# Substitutions in a nanobody against a dehydratase-related enzyme

The target was a 3-hydroxymyristoyl/3-hydroxydecanoyl-(acyl carrier protein) dehydratase related enzyme from Gammaproteobacteria.

Target sequence: MQTQLPDFISFSEGLSDKEKPLLCGRFKLAADCIYLQGHFPSTPILPGVAQMDWVIQLAGQHWSTPTSIQRIEVLKFNDMILPGATVDLLIERKRDDCITFKYSDGDKALSSGRLVFN

Starting nanobody, numbered sequentially along the chain: QVQLQESGGGLVQPGGSLRLSCAASGDTGGIYSVGWYRQAPGHQRELVAVKMINLPPYYTESVKGRFTISRDNARKMVYLQMNSLKPEDTAVYYCNAEPLDRVGGGLRPGSYWGQGTQVTVSS

Computed backbone of the complex, before any changes:
């Protein structure tokens, strides 16, 4: 079962400082969001699979990028994303075949990575 | 695809120790997160420990200082060392791994579970 997207407090599409397509979202992680996967019905953290699936879904919805990736680069988990957190998600289309993502809580980095498509 | 098989559960007295093992097979090279969860009768499955790449392990509060998650990539094993066991640790323990699955010509994030191993702590 594919992970359900969070309920965004705000969401917009725009351009980054380098004039690349950018998606900007803010959401509060609800405790019941992580139960919808059936894999983690009572987990206190947002799994890495959900973090990456949300990025892939959003990029596909807005830019028609593929649902599978050739490779992932620079995947980094800086901290756990916990229920109740208010999180910013930035997704930038660096190239036609490449997006980057960053989850953060204000200045605190939570996770980041680069996805390269075929 | 990744298959996981837990072992090492059993009956132990309070204060005792057990080491759970989780053998991974299949396309294991892209696993970026491993974890242990447990489920007691009548309760939902709860997180015990998770180890993501580039982070120290995270533990649920009730097991901090008593349990240690570790991973041996060469042997494709995930372990949970459980010390100072208490009756409330009684549960079925499940191993979890999050790989980058090979799907057609590309990769997708996945999540896989073992079948579980019973740990019973009683005098």

All structures and binding effects were predicted by computation, and none was measured.

## Step 1: Gly106 to His

For the Gly106 to His variant, predicted binding deteriorated. In the binder's CDR3, Gly106 had only grazed target Ser68, Ile69 and Asn118, and with histidine the complex could not be modelled reliably. The loop may have lacked room for a ring, or needed glycine's backbone freedom.

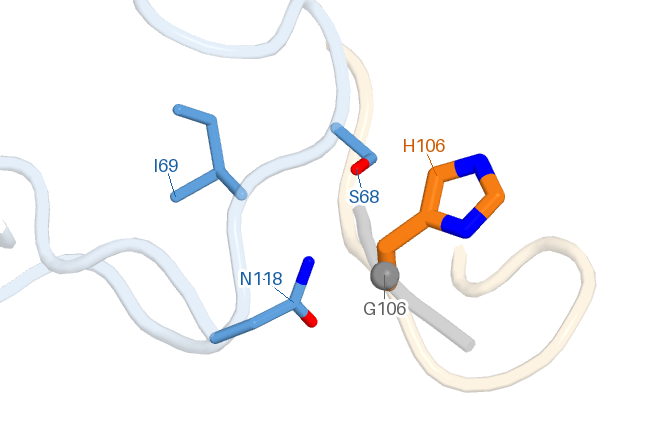
Gly106 to His, with the old residue in gray, the new one in orange and target Ser68, Ile69 and Asn118 in blue. Here and below, any dashes link polar atoms that lie close in one sampled model; the text counts only contacts that most of the models share.

## Step 2: Ile53 to Leu

Following Ile53 to Leu in CDR2, computed binding was reduced. Isoleucine had rested against target Leu75 and Phe77, whereas the leucine variant had no dependable placement. These side chains are equally large and both hydrophobic, so isoleucine's branching near the backbone probably mattered.

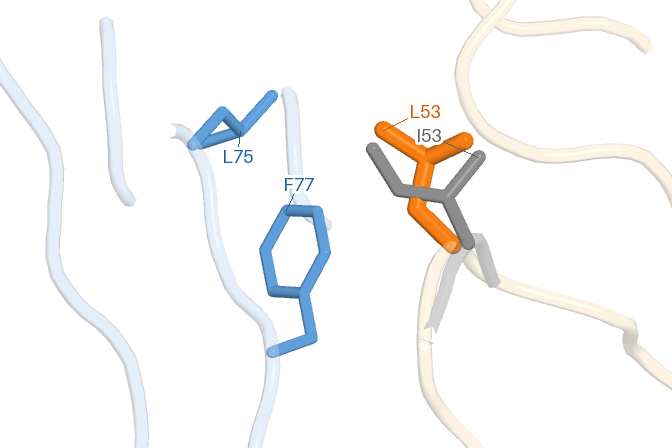
Ile53 to Leu beside target Leu75 and Phe77.

## Step 3: Gly110 to Ala

The verdict on Gly110 to Ala in CDR3 was improved predicted binding, and the variant became the parent sequence. Both residues only brushed target Val49, so the contacts did not explain the gain. Alanine restricts the backbone more than glycine and may have steadied the loop.

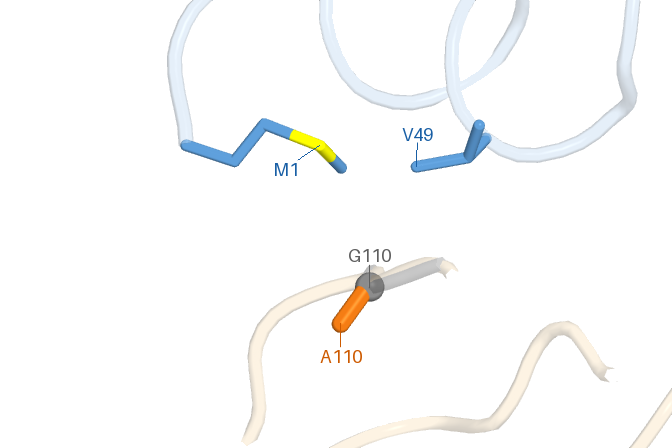
Gly110 to Ala near target Met1 and Val49.

## Step 4: Val50 to Tyr and Leu55 to Tyr

When Val50 to Tyr and Leu55 to Tyr were introduced in CDR2, the prediction was impaired binding. Val50 had contacted target Ile45 and Met80; Tyr50 kept Ile45 and hydrogen-bonded to the backbone of target Gly48. Leu55 had lain along target Phe77, Asn78, Asp79 and Met80, but Tyr55 retained only Asn78.

The binder also shifted, and its Ile53 lost target Leu75 and Phe77. The larger rings probably displaced a closely fitted loop, although neither substitution could be blamed alone.

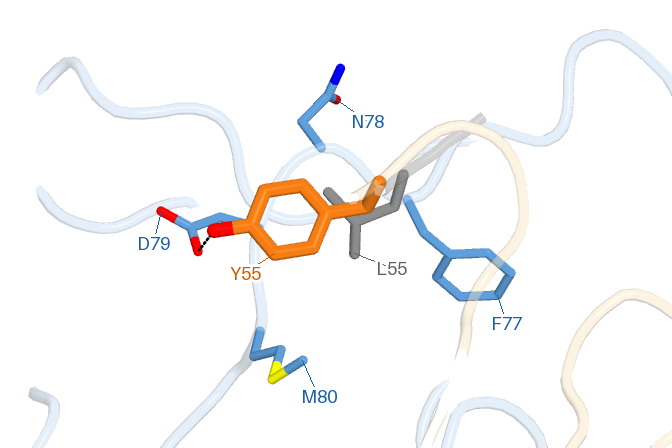
Leu55 to Tyr with target Phe77, Asn78, Asp79 and Met80.

## Step 5: Tyr32 to Trp

The binder with Tyr32 to Trp in CDR1 was expected to bind more tightly than the parent sequence, and replaced it. Tyrosine had sat against target Gly48, Met52, Leu75 and Phe77 and hydrogen-bonded to the Val49 backbone. Tryptophan exchanged that bond for packing against Val49 and kept the rest, while binder Trp113 gained contact with target His39. Covering this largely nonpolar patch apparently counted for more than the hydrogen bond.

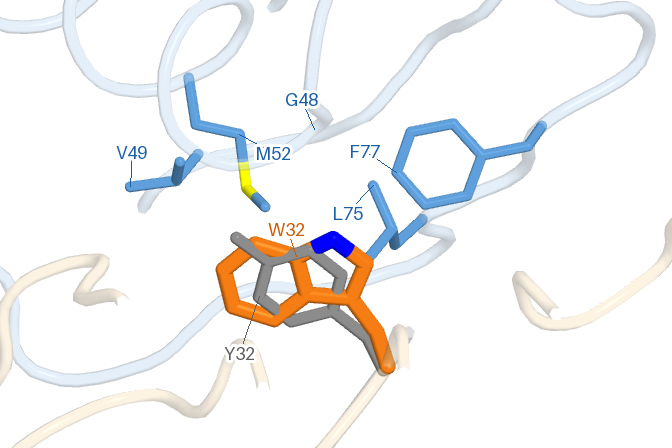
Tyr32 to Trp among target Gly48, Val49, Met52, Leu75 and Phe77.

## Step 6: Leu107 to Tyr

This step concerned Leu107 to Tyr in CDR3: predicted binding held about level, and the parent sequence was retained. Tyrosine lost leucine's packing against target Ile69, and binder Trp113 lost target His39, but the backbone-to-backbone hydrogen bond with Ile69 survived. That bond requires no particular side chain, which may explain the tolerance.

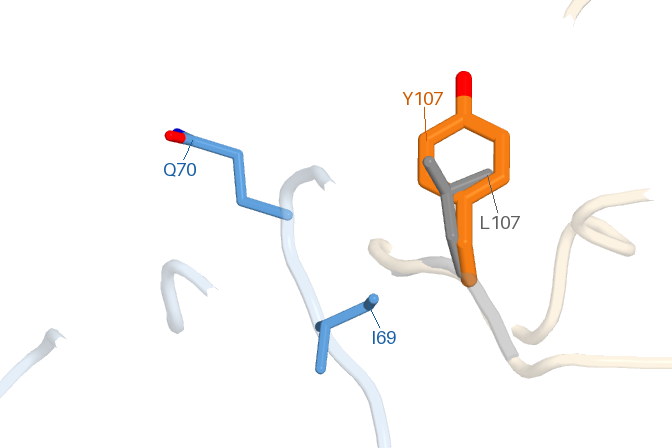
Leu107 to Tyr beside target Ile69 and Gln70.

## Step 7: Glu98 to Ile

For the Glu98 to Ile variant, computed binding deteriorated sharply. This CDR3 glutamate had hydrogen-bonded to the backbone of target Gly48 and Val49 and leaned against Val49; the variant could not be placed with confidence. A carboxylate suits the backbone amides exposed at the start of a helix, and isoleucine's inability to accept such bonds was a likely cause.

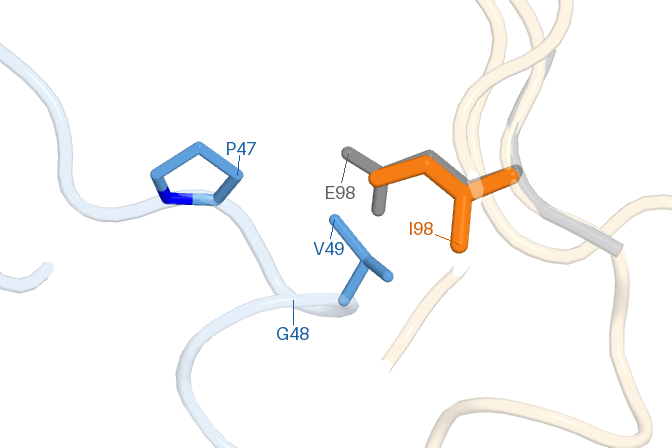
Glu98 to Ile, laid onto the earlier design's pose, with target Pro47, Gly48 and Val49.

## Step 8: Leu55 to Ile and Leu107 to Tyr

Following Leu55 to Ile and Leu107 to Tyr, modelled binding was essentially unaltered, and neither was carried forward. Ile55 covered the same target stretch as leucine, Phe77 through Met80, and Tyr107 again kept the backbone bond to target Ile69 without the packing. Since Tyr107 alone had been neutral, position 55 appeared to accept either aliphatic isomer, unlike position 53.

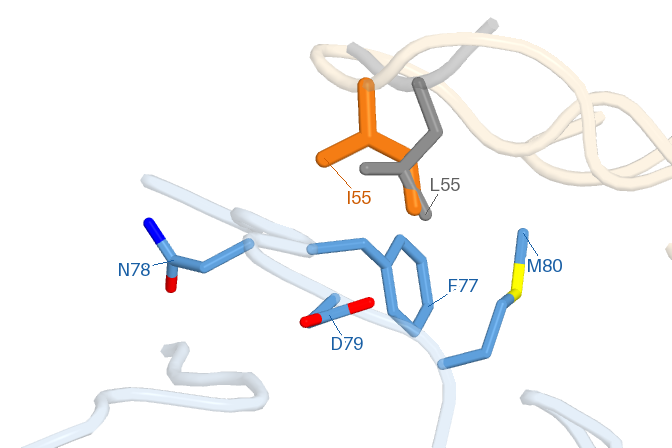
Leu55 to Ile along target Phe77, Asn78, Asp79 and Met80.

## Step 9: Pro109 to Asp and Ala110 to Leu

The verdict on Pro109 to Asp with Ala110 to Leu in CDR3 was greatly reduced predicted binding. Proline had nestled against Val49, Met52 and Ile56 of the target helix, with Ala110 just reaching Val49. No trustworthy arrangement emerged for the variant. A charge on that nonpolar face, lost proline rigidity or crowding by leucine could each have contributed, and the pair did not separate them.

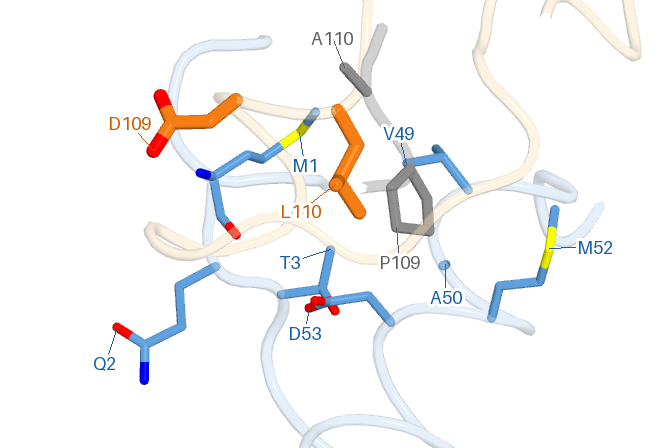
Pro109 to Asp and Ala110 to Leu, laid onto the earlier design's pose, near target Met1, Val49, Met52 and Asp53.

## Step 10: Glu98 to Phe

When Glu98 to Phe was introduced, the prediction was severely impaired binding. As with isoleucine, the binder's position on the target became uncertain. A phenyl ring cannot reproduce glutamate's hydrogen bonds to target Gly48 and Val49, which supported the inference that this site needed a polar acceptor.

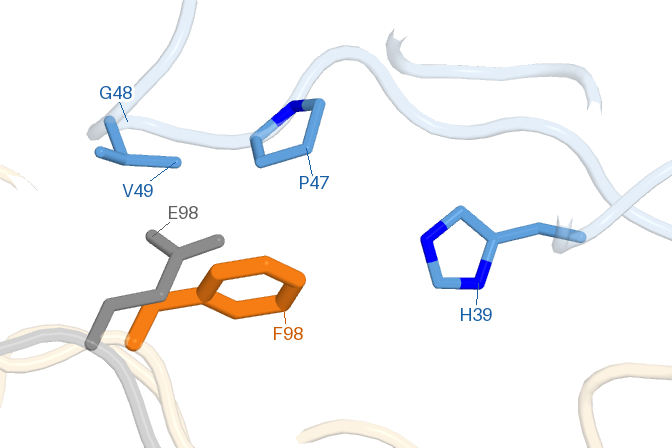
Glu98 to Phe with target His39, Pro47, Gly48 and Val49.

## Step 11: Trp32 to Phe and Leu100 to Phe

The binder with Trp32 to Phe and Leu100 to Phe was expected to bind more strongly than the parent sequence, and both were carried forward. Phe32 met the same target residues as tryptophan. In CDR3, Leu100 had contacted only target Ile72, whereas Phe100 also reached Met52 and Leu75. Binder Trp113 lost target His39. Fuller hydrophobic packing at position 100 was a plausible source of the gain, but neither substitution was tested alone.

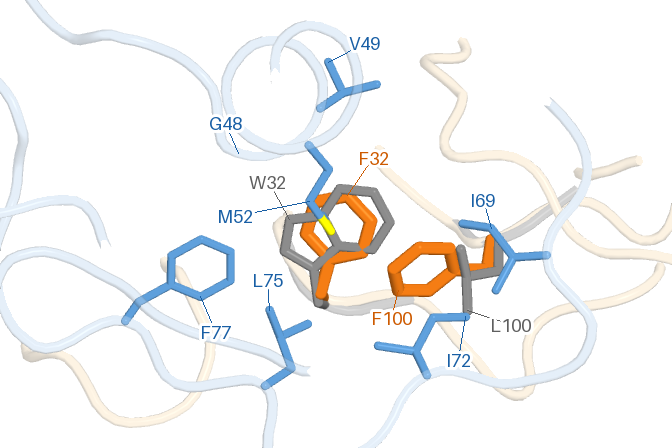
Trp32 to Phe and Leu100 to Phe among target Val49, Met52, Ile72, Leu75 and Phe77.

## Step 12: Gly30 to Asn, Pro99 to Gly and Ser111 to Val

This step combined Gly30 to Asn in CDR1 with Pro99 to Gly and Ser111 to Val in CDR3: predicted binding improved, giving a new parent sequence. Position 30 made no lasting target contact before or after, and Gly99 gained only a light touch on target Val49. Ser111 had contacted target Phe40, and valine added Met1 and Val49, nonpolar neighbours suited to its methyl groups.

Elsewhere, binder Glu98 gained target Pro47, binder Pro109 gained target Asp53, and binder Phe100 traded target Leu75 for Ile69. CDR3 may have resettled, and the credit could not be assigned to a single substitution.

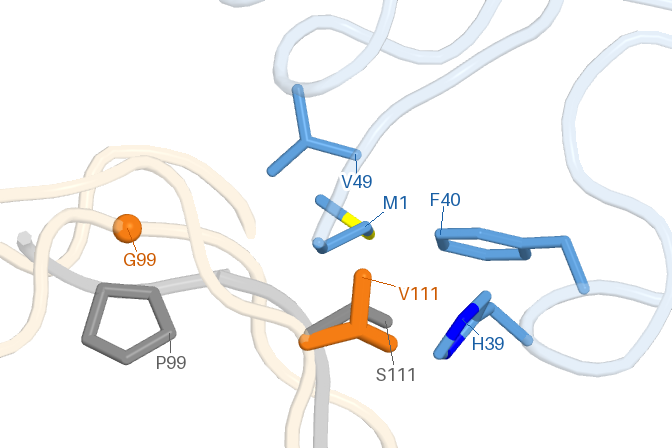
Ser111 to Val and Pro99 to Gly near target Met1, His39, Phe40 and Val49.

## Step 13: Pro109 to Met

For the Pro109 to Met variant, modelled binding weakened. Methionine kept target Val49, Met52 and Asp53 but missed Ile56. Binder Phe100 also lost target Ile69, and binder Arg108 lost target Ser68. Hydrophobicity alone seemed insufficient here, perhaps because proline's ring also shaped the surrounding loop.

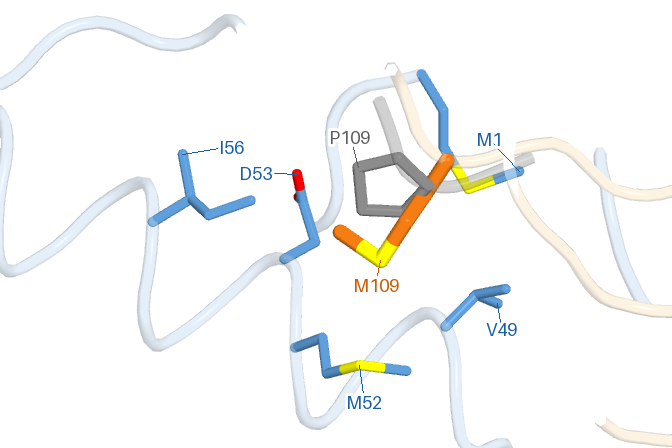
Pro109 to Met with target Met1, Val49, Met52, Asp53 and Ile56.

## Step 14: Glu98 to Ile

Following Glu98 to Ile, now in the updated parent sequence, computed binding was reduced. This time the complex could be modelled: isoleucine stayed against target Phe40 and Val49 but lost Pro47 and the backbone hydrogen bonds to Gly48 and Val49. Binder Phe32 and Pro109 also lost target Val49, suggesting that glutamate helped seat other residues against the helix.

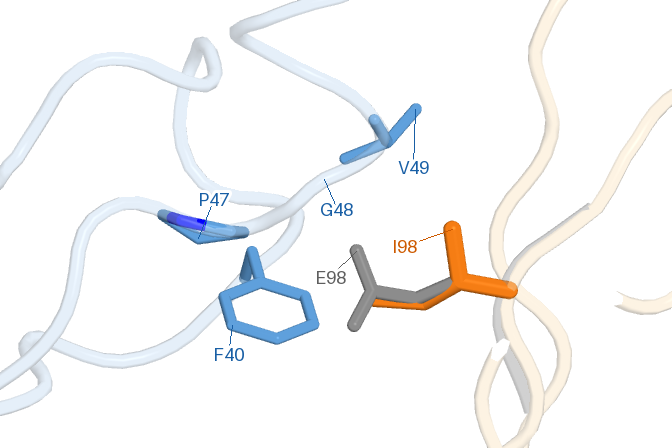
Glu98 to Ile beside target Phe40, Pro47, Gly48 and Val49.

## Step 15: Phe100 to Arg

The verdict on Phe100 to Arg was much weaker predicted binding. Phenylalanine had contacted target Met52, Ile69 and Ile72, of which arginine retained only Ile72. Binder Tyr37 and Asn96 came away from target Phe40, and binder Leu107 lost its packing against target Ile69. The charged group probably fitted poorly on this hydrophobic surface and disturbed the wider interface.

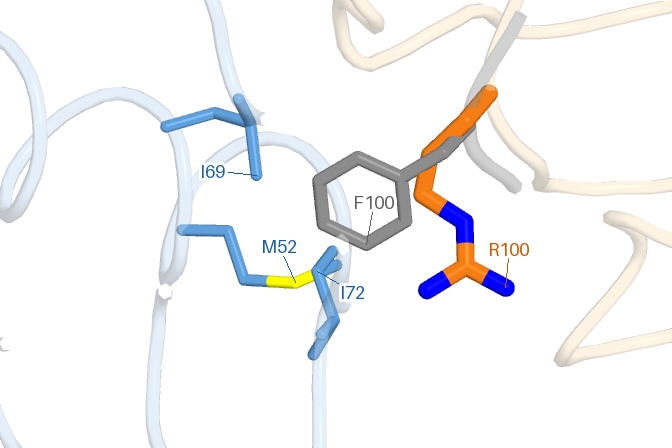
Phe100 to Arg with target Met52, Ile69 and Ile72.

## Step 16: Asn96 to Val

When Asn96 to Val was introduced at the base of CDR3, the prediction was little change in binding, so the parent sequence stayed. Both side chains lay against target Phe40, suggesting that asparagine's amide was dispensable. A new hydrogen bond from binder framework Tyr37 to target Thr43 brought no evident net benefit.

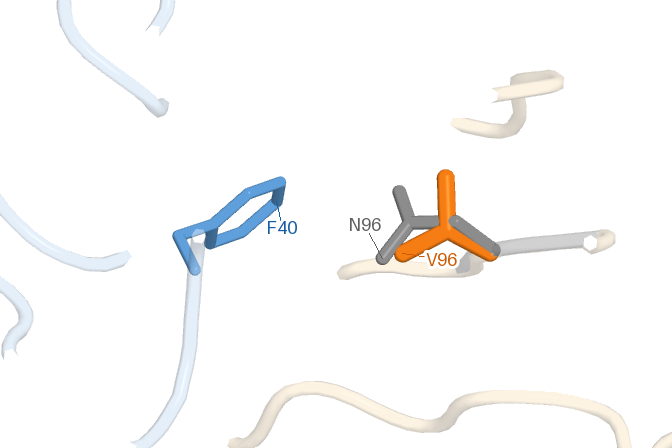
Asn96 to Val beside target Phe40.

## The final design and what the target wanted

The best design came from step 12 and was predicted to bind far better than the start. It carried Gly30 to Asn, Tyr32 to Phe, Pro99 to Gly, Leu100 to Phe, Gly110 to Ala and Ser111 to Val, and its interface was modelled with confidence.

Final sequence: QVQLQESGGGLVQPGGSLRLSCAASGDTGNIFSVGWYRQAPGHQRELVAVKMINLPPYYTESVKGRFTISRDNARKMVYLQMNSLKPEDTAVYYCNAEGFDRVGGGLRPAVYWGQGTQVTVSS

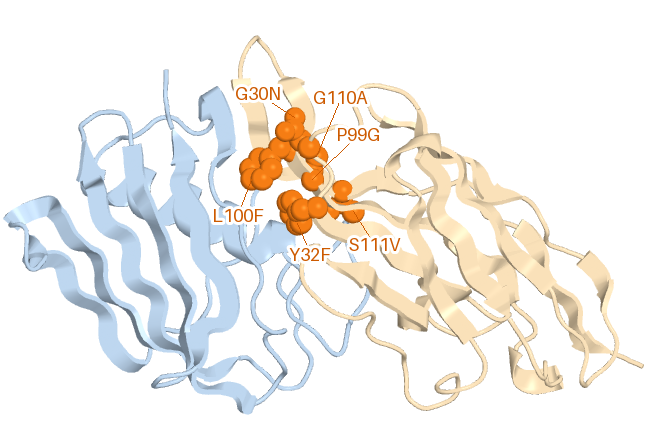
The whole final complex, with the target in pale blue, the binder in pale orange and side chains that differ from the start as orange spheres.

The predictions favored close hydrophobic packing around a polar anchor, binder Glu98, bonded to the backbone of target Gly48 and Val49. They favored aromatic rings at binder positions 32 and 100, over the patch formed by target Met52, Ile69, Ile72, Leu75 and Phe77. Near target Val49, the preferred CDR3 had Pro109, Ala110 and Val111, although Val111, like Phe100, was only introduced in combination. In CDR2, Val50, Ile53 and either leucine or isoleucine at 55 suited target Ile45 and the stretch from Leu75 to Met80. Binder position 107 tolerated tyrosine with its backbone bond intact, and position 96 tolerated valine.

The predictions argued against hydrophobic replacements for binder Glu98, arginine at 100, replacement of Pro109, histidine at 106, leucine at 53, and paired tyrosines at 50 and 55.